The target, a GpW family protein from Bacillota: MSRLTDLQARLSQYTTCEKAILDGAQDYSIGSRRLTRANLKDISDMIRYLEREIAIETSRQSGGGRNRSYGIIPRDF

The starting antibody Fv: VH: QVQLQQSGTELMRPGASVKISCKAFGYNFTDFDMNWMKQRPGQGLDWIGYIDPKNGKTTNNRKFKGKATLTVDRSSSTAYMELSSLTSEDSAVYYCARSTKTVKAFDYWGQGTLVTVSA VL: DIVLTQSPTYLAVSLGQRATISCRASESLRDDDGDDLHWYQQKPGQPPKLLIYRADLLLSGIPARFSGSGSRTDFTLTINPVETDDVATYYCQQSGGDRYTFGSGTKLEIK

Folding the sequences together gives this model.
């Protein structure tokens, strides 16, 4: 699984969690964590984080400078 | 997929009554309060009230007491709002929207129903 | 009933700049889990769209350019950077009382 695919799967989990809690679920589990309405701030923060990480990873895959992350010779911009 | 489908445009005379509908799809209708809003052309939103579809209990904006009556038909998953004694001041777009259970925000809205009252 | 006072009524902001919209409540909207203040965007001919709930929680799927802040009686919607798609009217709505109310709206345009 690529990093992008992993991030997208995690985003889907937290987005589903947000919707379930807003729809009245008492709790929602992601892995071993039991999340409730008291966690809505944490859930929102995680969704934001994952969206940011997806954007970064998408940019890296589609248009980052070739060889910027390789080699021991520094590259000037 | 949650959807709220409202009935079509109503052209009415002063003094008449009109009943507009809001049919719910994609969720358990009785689990969420249904709200109604009024918006006159080029103006802001007025909350009219909500109805709990489970028991039919309503809470209304005092501004609309005696003007708007909210009901539901649970078997068809449809909410209704009846406007009585229509005047030109009732000419507006009317929206239904469900409240989220946990925070009481309006996450899904109907497309709106235009009511025009003219002599 | 809880009165929500929005300002400004009309806001013109240059593309790429920050827009700031205020909503003030006549009494505190704070409960045990946060503030019962929500923000909506409405474009002509469309129903309103929920952006932010409980003052500062951005609904999933809404661009991160939108943020909410404030507490109790003073709330702010911030759009940064403003894009052409953001031309709309913005409303705050409270659910802290038994009867809900909306602010009067703020119309955002690009200058």
């Amino acid at each position: 699984m690529s990093r992008l695919t992993d991030l997208q799967a995690r985003l889907s989990q937290y987005t589903t969690c947000e919707k379930a809690i807003l729809d009245g679920a008492q709790d929602y589990s992601i892995g071993s964590r039991r999340l409730t309405r008291a966690n809505l701030k944490d859930i929102s923060d995680m969704i934001r984080y994952l969206e940011r990480e997806i954007a970064i990873e998408t940019s890296r895959q589609s248009g980052g400078g070739r060889n910027r992350s390789y080699g021991i010779i520094p590259r000037d911009f | 997929q949650v959807q709220l489908q409202q009935s079509g445009t109503e052209l009415m005379r002063p003094g008449a009554s009109v009943k507009i509908s809001c049919k719910a799809f994609g969720y358990n209708f009785t689990d969420f309060d249904m709200n109604w809003m009024k918006q006159r052309p080029g103006q802001g939103l007025d909350w009219i009230g909500y109805i709990d579809p489970k028991n039919g209990k309503t809470t209304n904006n005092r501004k609309f007491k005696g003007k708007a009556t909210l009901t539901v038909d649970r078997s068809s998953s449809t909410a209704y709002m009846e406007l009585s004694s229509l005047t030109s001041e009732d000419s507006a777009v009317y929206y239904c929207a469900r409240s989220t259970k946990t925070v009481k925000a309006f996450d899904y809205w109907g497309q709106g129903t235009l009511v025009t009252v003219s002599a | 009933d809880i009165v929500l006072t929005q300002s400004p009524t009309y806001l013109a902001v240059s593309l790429g700049q920050r827009a700031t919209i205020s909503c003030r409540a006549s009494e505190s909207l704070r409960d045990d889990d946060g503030d019962d203040l929500h923000w909506y965007q409405q474009k002509p001919g469309q129903p309103p769209k929920l952006l932010i709930y409980r003052a500062d929680l951005l609904l999933s799927g809404i661009p991160a350019r939108f943020s909410g802040s404030g507490s109790r009686t003073d709330f702010t919607l911030t759009i940064n950077p403003v894009e052409t798609d953001d031309v709309a009217t913005y409303y705050c709505q409270q659910s802290g009382g038994d009867r809900y109310t909306f602010g009067s709206g703020t119309k955002l345009e690009i200058k």

Structures and outcomes alike were computed, with binding judged from modelled interfaces and never measured. Numbering is sequential along each chain; H: and L: mark the antibody's heavy and light chains, and unprefixed residues belong to the target.

The site was mostly helical, with nonpolar I21, L22, L40 and I47 among charged residues such as E18, D23, R37 and K41. The heavy chain's third binding loop, CDR-H3, gathered around L22 and hydrogen-bonded to the target's backbone. From the light chain, L:Y53 and L:S60 hydrogen-bonded to E18, L:D33 paired with R37, and L:L57 rested against L40 and K41. Each step mutated the incumbent, the best design so far.

Step 1, H:R98->Y/L:D56->E, was predicted to bind better and became the incumbent. The CDR-H3 arginine had formed a salt bridge with D23 but sat near the positive K19. Tyrosine gave up the bridge and hydrogen-bonded to K19, perhaps relieving repulsion. L:E56, in CDR-L2, only grazed K41, as the aspartate had, while the L:G61 backbone gained a hydrogen bond to E51.

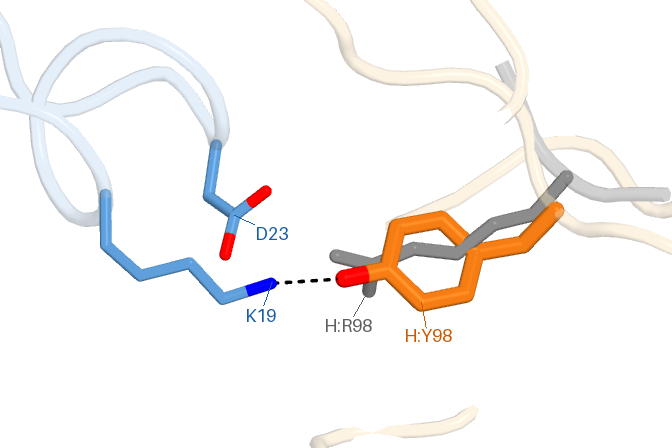
H:R98->Y beside K19 and D23, with the old side chain gray, the new one orange and target residues blue. In every panel, a dashed line is a polar contact in that particular model; only those that persist from model to model count as bonds in the text.

Step 2 tried L:Y53->H/L:L57->I/L:S60->D, and predicted binding was far worse. The variant could not be placed reliably, so its contacts were unknown. Both hydrogen-bond partners of E18 had been replaced, and an aspartate there might repel that glutamate.

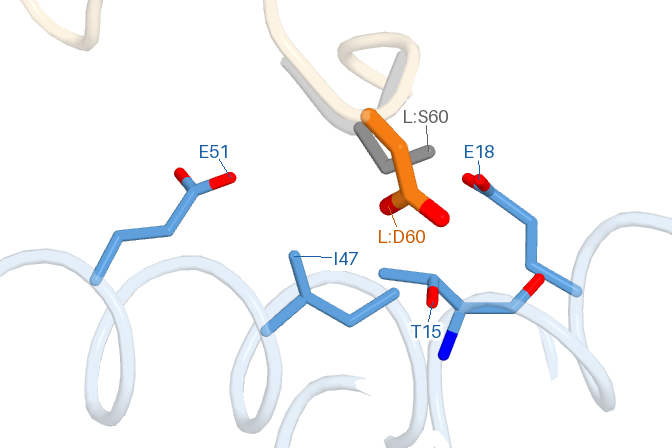
L:S60->D laid onto the incumbent's pose, near T15, E18, I47 and E51.

In step 3, H:Y98->Q/H:T100->S was predicted to bind far worse. Tyrosine had bonded to K19, and threonine had leaned on L22. Losing a ring and a methyl group may have loosened CDR-H3, but no dependable pose emerged to show it.

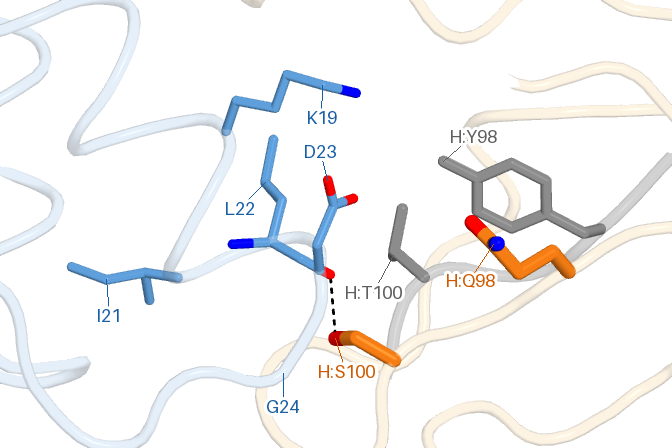
H:T100->S and H:Y98->Q with K19 and the stretch from I21 to G24.

Step 4, H:T100->I/L:L57->M/L:L59->N/L:S60->F, gave much worse predicted binding and no settled pose. L:L59 had hardly reached the target, but the other original residues all made contact. Phenylalanine lacks the hydroxyl that L:S60 offered E18, and may have crowded T15 and I47.

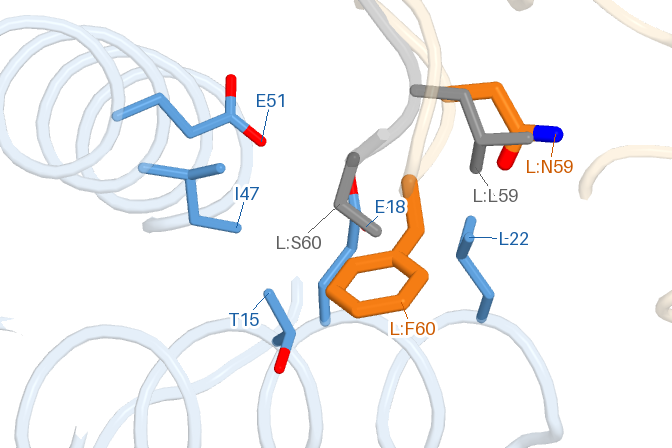
L:S60->F and L:L59->N superimposed on the incumbent's pose, near T15, E18, L22 and I47.

With H:F32->G/L:L57->M, step 5 was expected to bind far worse. Glycine removed the CDR-H1 ring that had lain against D23, and methionine put a more flexible side chain at the position facing L40 and K41. Either could have cost packing, though the new geometry was uncertain.

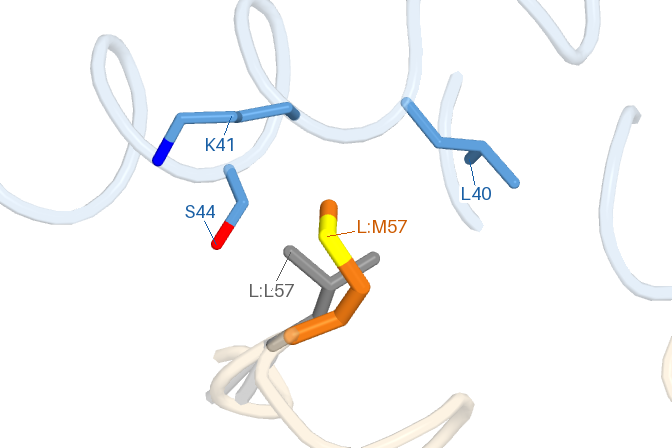
L:L57->M beside L40, K41 and S44.

Step 6 combined H:F32->L/H:T102->S/L:D33->L/L:L59->I and was predicted to bind far worse, without a trustworthy pose. H:T102 had hydrogen-bonded to the backbone of I21 and L22 and touched L22 and R37; serine kept its hydroxyl but lacked its methyl. Leucine in place of L:D33, in CDR-L1, could not preserve the salt bridge to R37.

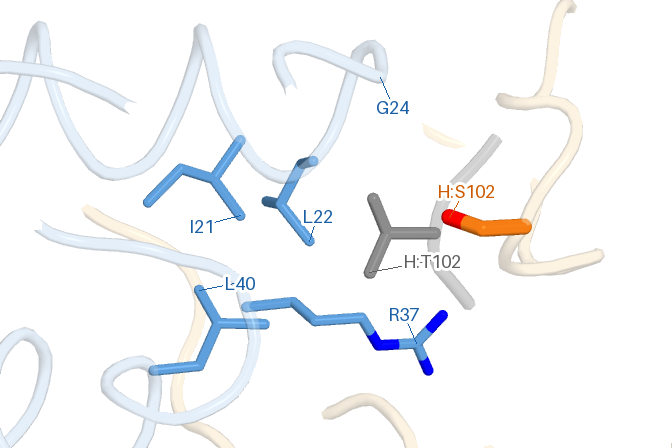
H:T102->S laid onto the incumbent's pose, among I21, L22, G24, R37 and L40.

For step 7, H:T102->V/L:Y53->K/L:L57->E, the prediction was far worse binding. Valine resembles threonine in shape but has no hydroxyl to offer the target's backbone. The variant also lost the framework tyrosine over E18 and L22, and put a charge where leucine had met L40. Its placement was too uncertain to separate these possible costs.

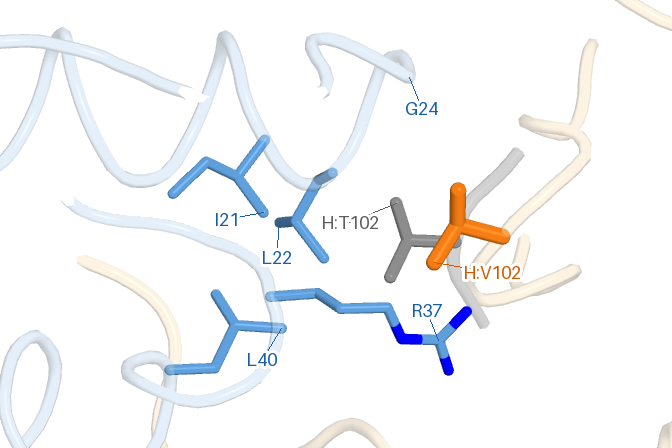
H:T102->V overlaid on the incumbent's pose, near I21, L22 and R37.

Step 8, H:Y98->R/L:R30->Y/L:L57->V, was predicted to bind far better, and all its mutations were carried forward. The restored arginine regained its bridge to D23, along with its proximity to K19. Neither residue at L:30 held a lasting contact. The smaller valine still met L40 and K41, while L:Y53 now reached L40, L:E56 settled against K41 and L:D31 formed a salt bridge with R37; contacts with T15 and E51 lapsed. Valine may have let its neighbours approach more closely, but its effect was not isolated.

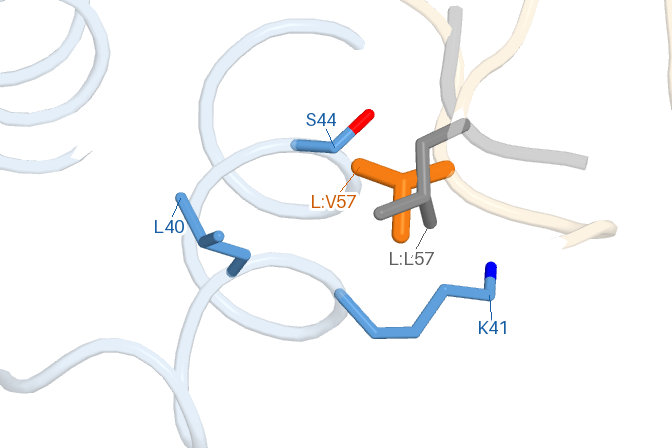
L:L57->V beside L40, K41 and S44.

Step 9, H:N55->D/L:D31->S/L:V57->L, was predicted to bind far worse. Serine lost the bridge to R37, and H:55 had no stable contact either way. With leucine back, the contacts of L:Y53 with L40 and L:E56 with K41 disappeared. That reversal supported a preference for valine, although the lost bridge could also have mattered.

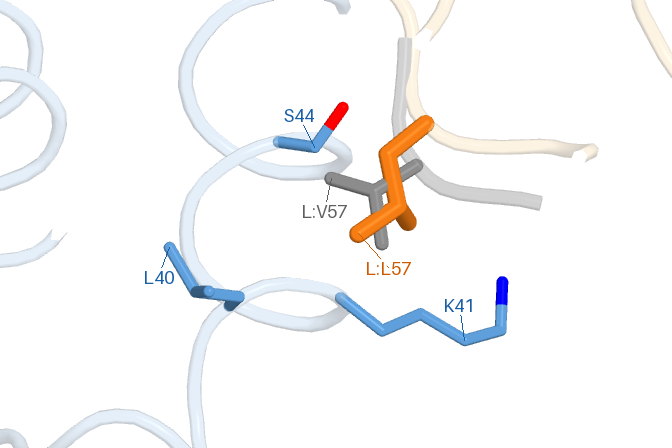
L:V57->L with L40, K41 and S44.

In step 10, H:T100->S/H:D107->L/L:S95->N/L:G97->N gave better predicted binding and became the incumbent. Serine stayed against L22 and added a hydrogen bond to its backbone. Replacing H:D107 removed a negative charge near D23, plausibly a relief even though leucine made no lasting contact. The CDR-L3 positions, L:95 and L:97, remained outside the interface, and L:V57 lost touch with L40. The same serine had appeared in step 3, a reminder that a combination's outcome need not hold for each member.

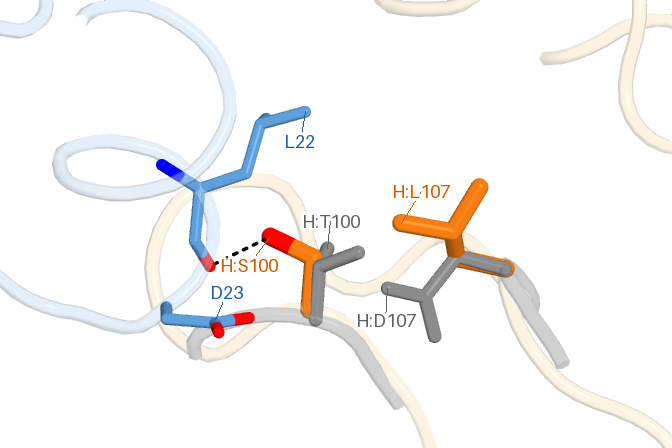
H:T100->S and H:D107->L near L22 and D23.

Step 11 introduced H:V103->L/L:D33->G/L:E56->R/L:S60->A, with far worse binding predicted. Leucine still touched L22, but glycine lost the bridge to R37, and arginine only brushed the similarly charged K41. Alanine kept the backbone hydrogen bond to E18 while losing the side-chain one. Missing polar interactions were a likely cause.

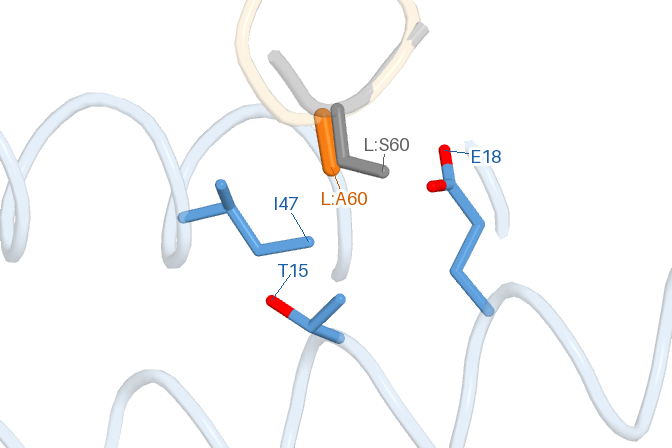
L:S60->A beside T15, E18 and I47.

The mutations of step 12, H:F32->L/H:S100->Y/H:Y108->L, made predicted binding much worse. H:L32 scarcely reached D23, and H:Y100 lay against L22 without serine's hydrogen bond to the backbone. H:108 lost its faint contact with K19. Bulk at H:100 seemed a poor substitute for a well-placed hydroxyl.

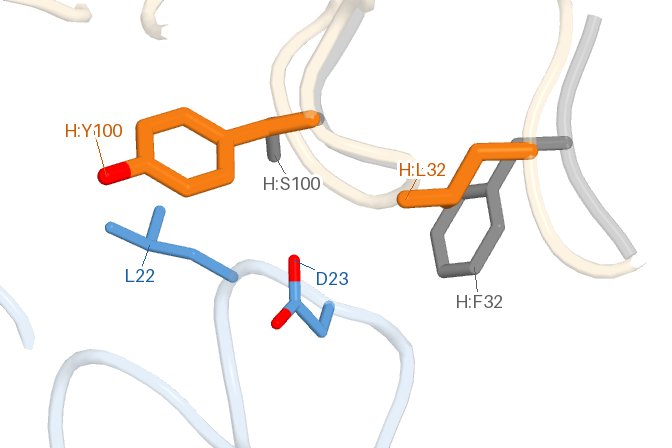
H:S100->Y and H:F32->L beside L22 and D23.

Step 13, L:Y53->L/L:L58->Q, was expected to bind far worse. Glutamine kept the backbone hydrogen bond to S44 and gained a bond and packing with R48. However, L:L53 lost the bond to E18 and only skimmed L22 and L40, while H:K101 lost its backbone pairing with L22. Losses at the centre apparently outweighed gains at the edge.

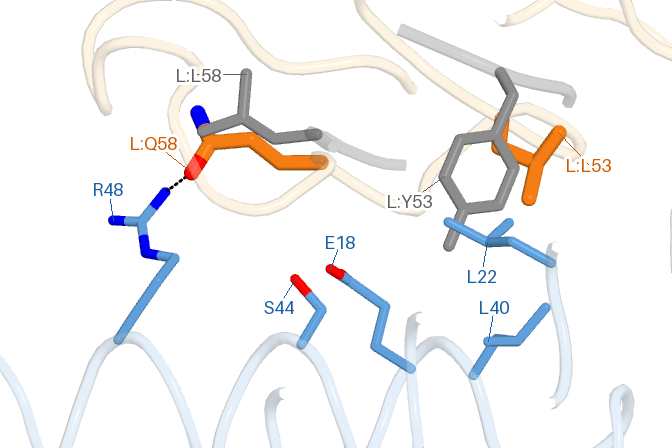
L:L58->Q and L:Y53->L with E18, L22, L40, S44 and R48.

For H:Y108->W/L:Y53->P in step 14, predicted binding was far worse. Tryptophan merely traded a glancing contact with K19 for one with D23. Proline made no bond to E18 and hardly met L22, and H:K101 again lost its backbone pairing. This recurrence suggested that the light-chain tyrosine also helped seat CDR-H3.

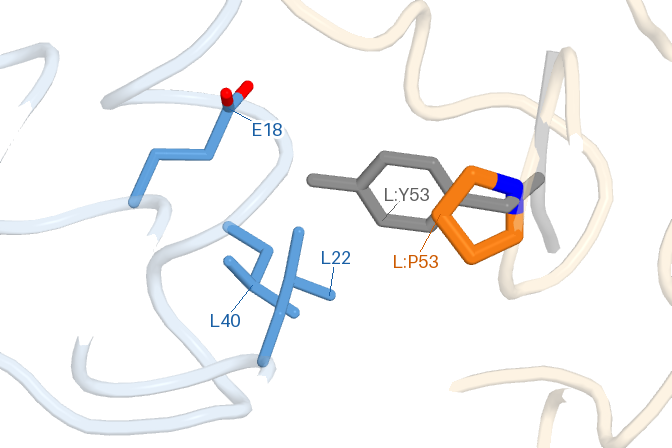
L:Y53->P beside E18, L22 and L40.

Step 15 tried H:F32->L/L:D31->Y/L:V57->F and was predicted to bind much worse. Leucine again fell short of packing against D23. L:D31 had by then only grazed R37, so its replacement gave up little direct contact. Phenylalanine still touched K41, but L:Y53 left L40 and L:E56 left K41, echoing the larger side chain in step 9.

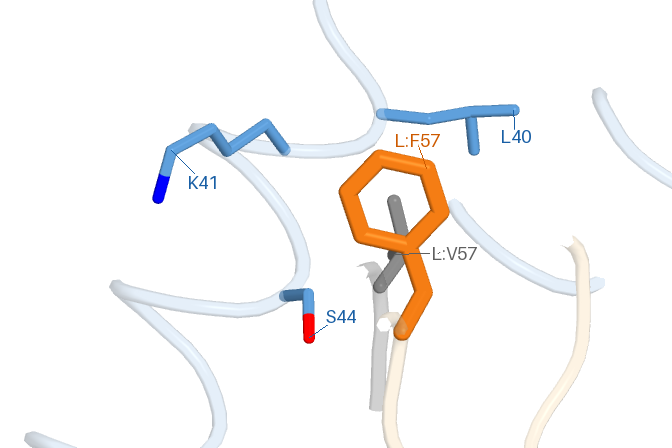
L:V57->F near L40, K41 and S44.

With L:R54->Y/L:S60->R, step 16 yielded far worse predicted binding. Locally, both mutations looked attractive: tyrosine replaced a positive charge near R37 with a hydrogen bond and packing, and arginine formed a salt bridge with E51. Yet the bonds from L:60 to E18 vanished, as did the backbone pairing of H:K101 with L22. The new contacts probably came at the expense of more valuable ones.

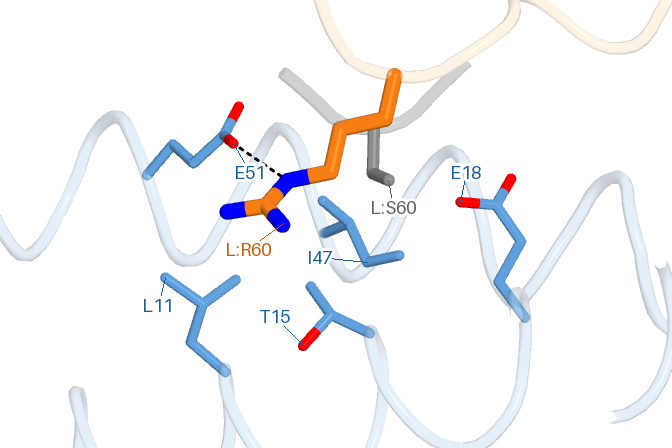
L:S60->R among L11, T15, E18, I47 and E51.

Step 17, L:D33->T/L:Y53->K/L:V57->I/L:L59->D, was predicted to bind far worse and had no reliable pose. It removed the charge paired with R37 and the ring over L22 and L40, and added an acid near E18. Any of these could have contributed, so little could be learned about isoleucine at L:57.

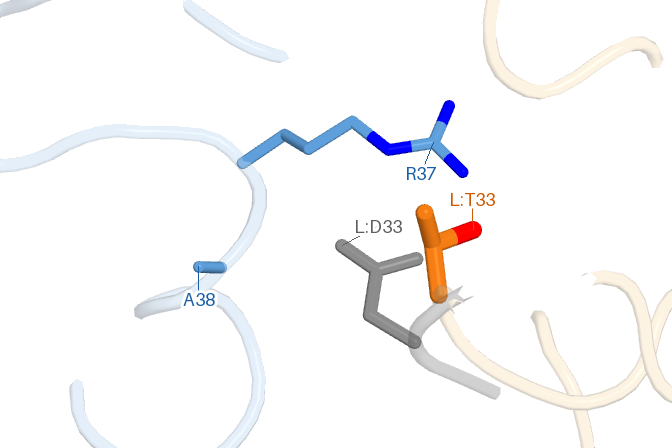
L:D33->T laid onto the incumbent's pose, beside R37 and A38.

In step 18, H:K101->P/H:T102->E/H:V103->G led to a prediction of far worse binding, with the pose unresolved. Each original residue had engaged L22. Proline constrains the backbone and lacks an amide hydrogen, glutamate brings charge to a nonpolar patch, and glycine has no side chain to pack, so the loop plausibly lost both shape and grip.

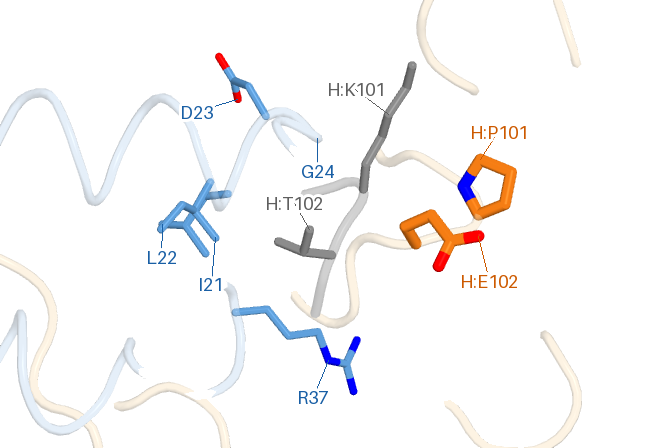
H:T102->E and H:K101->P overlaid on the incumbent's pose, with I21 through G24 and R37.

The best design overall came from step 10: VH: QVQLQQSGTELMRPGASVKISCKAFGYNFTDFDMNWMKQRPGQGLDWIGYIDPKNGKTTNNRKFKGKATLTVDRSSSTAYMELSSLTSEDSAVYYCARSSKTVKAFLYWGQGTLVTVSA VL: DIVLTQSPTYLAVSLGQRATISCRASESLYDDDGDDLHWYQQKPGQPPKLLIYRAEVLLSGIPARFSGSGSRTDFTLTINPVETDDVATYYCQQNGNDRYTFGSGTKLEIK

It carried H:T100->S/H:D107->L/L:R30->Y/L:D56->E/L:L57->V/L:S95->N/L:G97->N and was predicted to bind far better than the start, with a confidently modelled interface. Because mutations always arrived together, their individual contributions remained inferences.

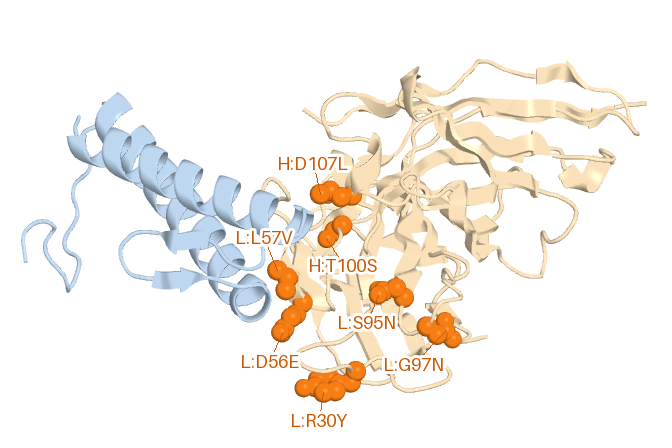
The final complex, with the target pale blue, the antibody pale orange and side chains that differ from the start as orange spheres.

The predictions favored a binder that gripped L22 and the backbone around it: small hydroxyl side chains at H:100 and H:102, an available backbone at H:101 and nonpolar packing from H:V103. They favored tyrosine at L:53, which covered L22 and L40 while bonding to E18, and serine at L:60 as another partner for E18. Around that core, the preferred design had a compact valine at L:57 and glutamate at L:56 against K41, an acid at L:33 for R37, and both H:F32 and H:R98 against D23, with no negative charge at H:107. The changes to avoid appeared to be removing the rings at L:53 or H:32, enlarging L:57, L:60 or H:100, rewriting the tip of CDR-H3, and gaining peripheral contacts at the cost of the hydrogen bonds to E18 and L22.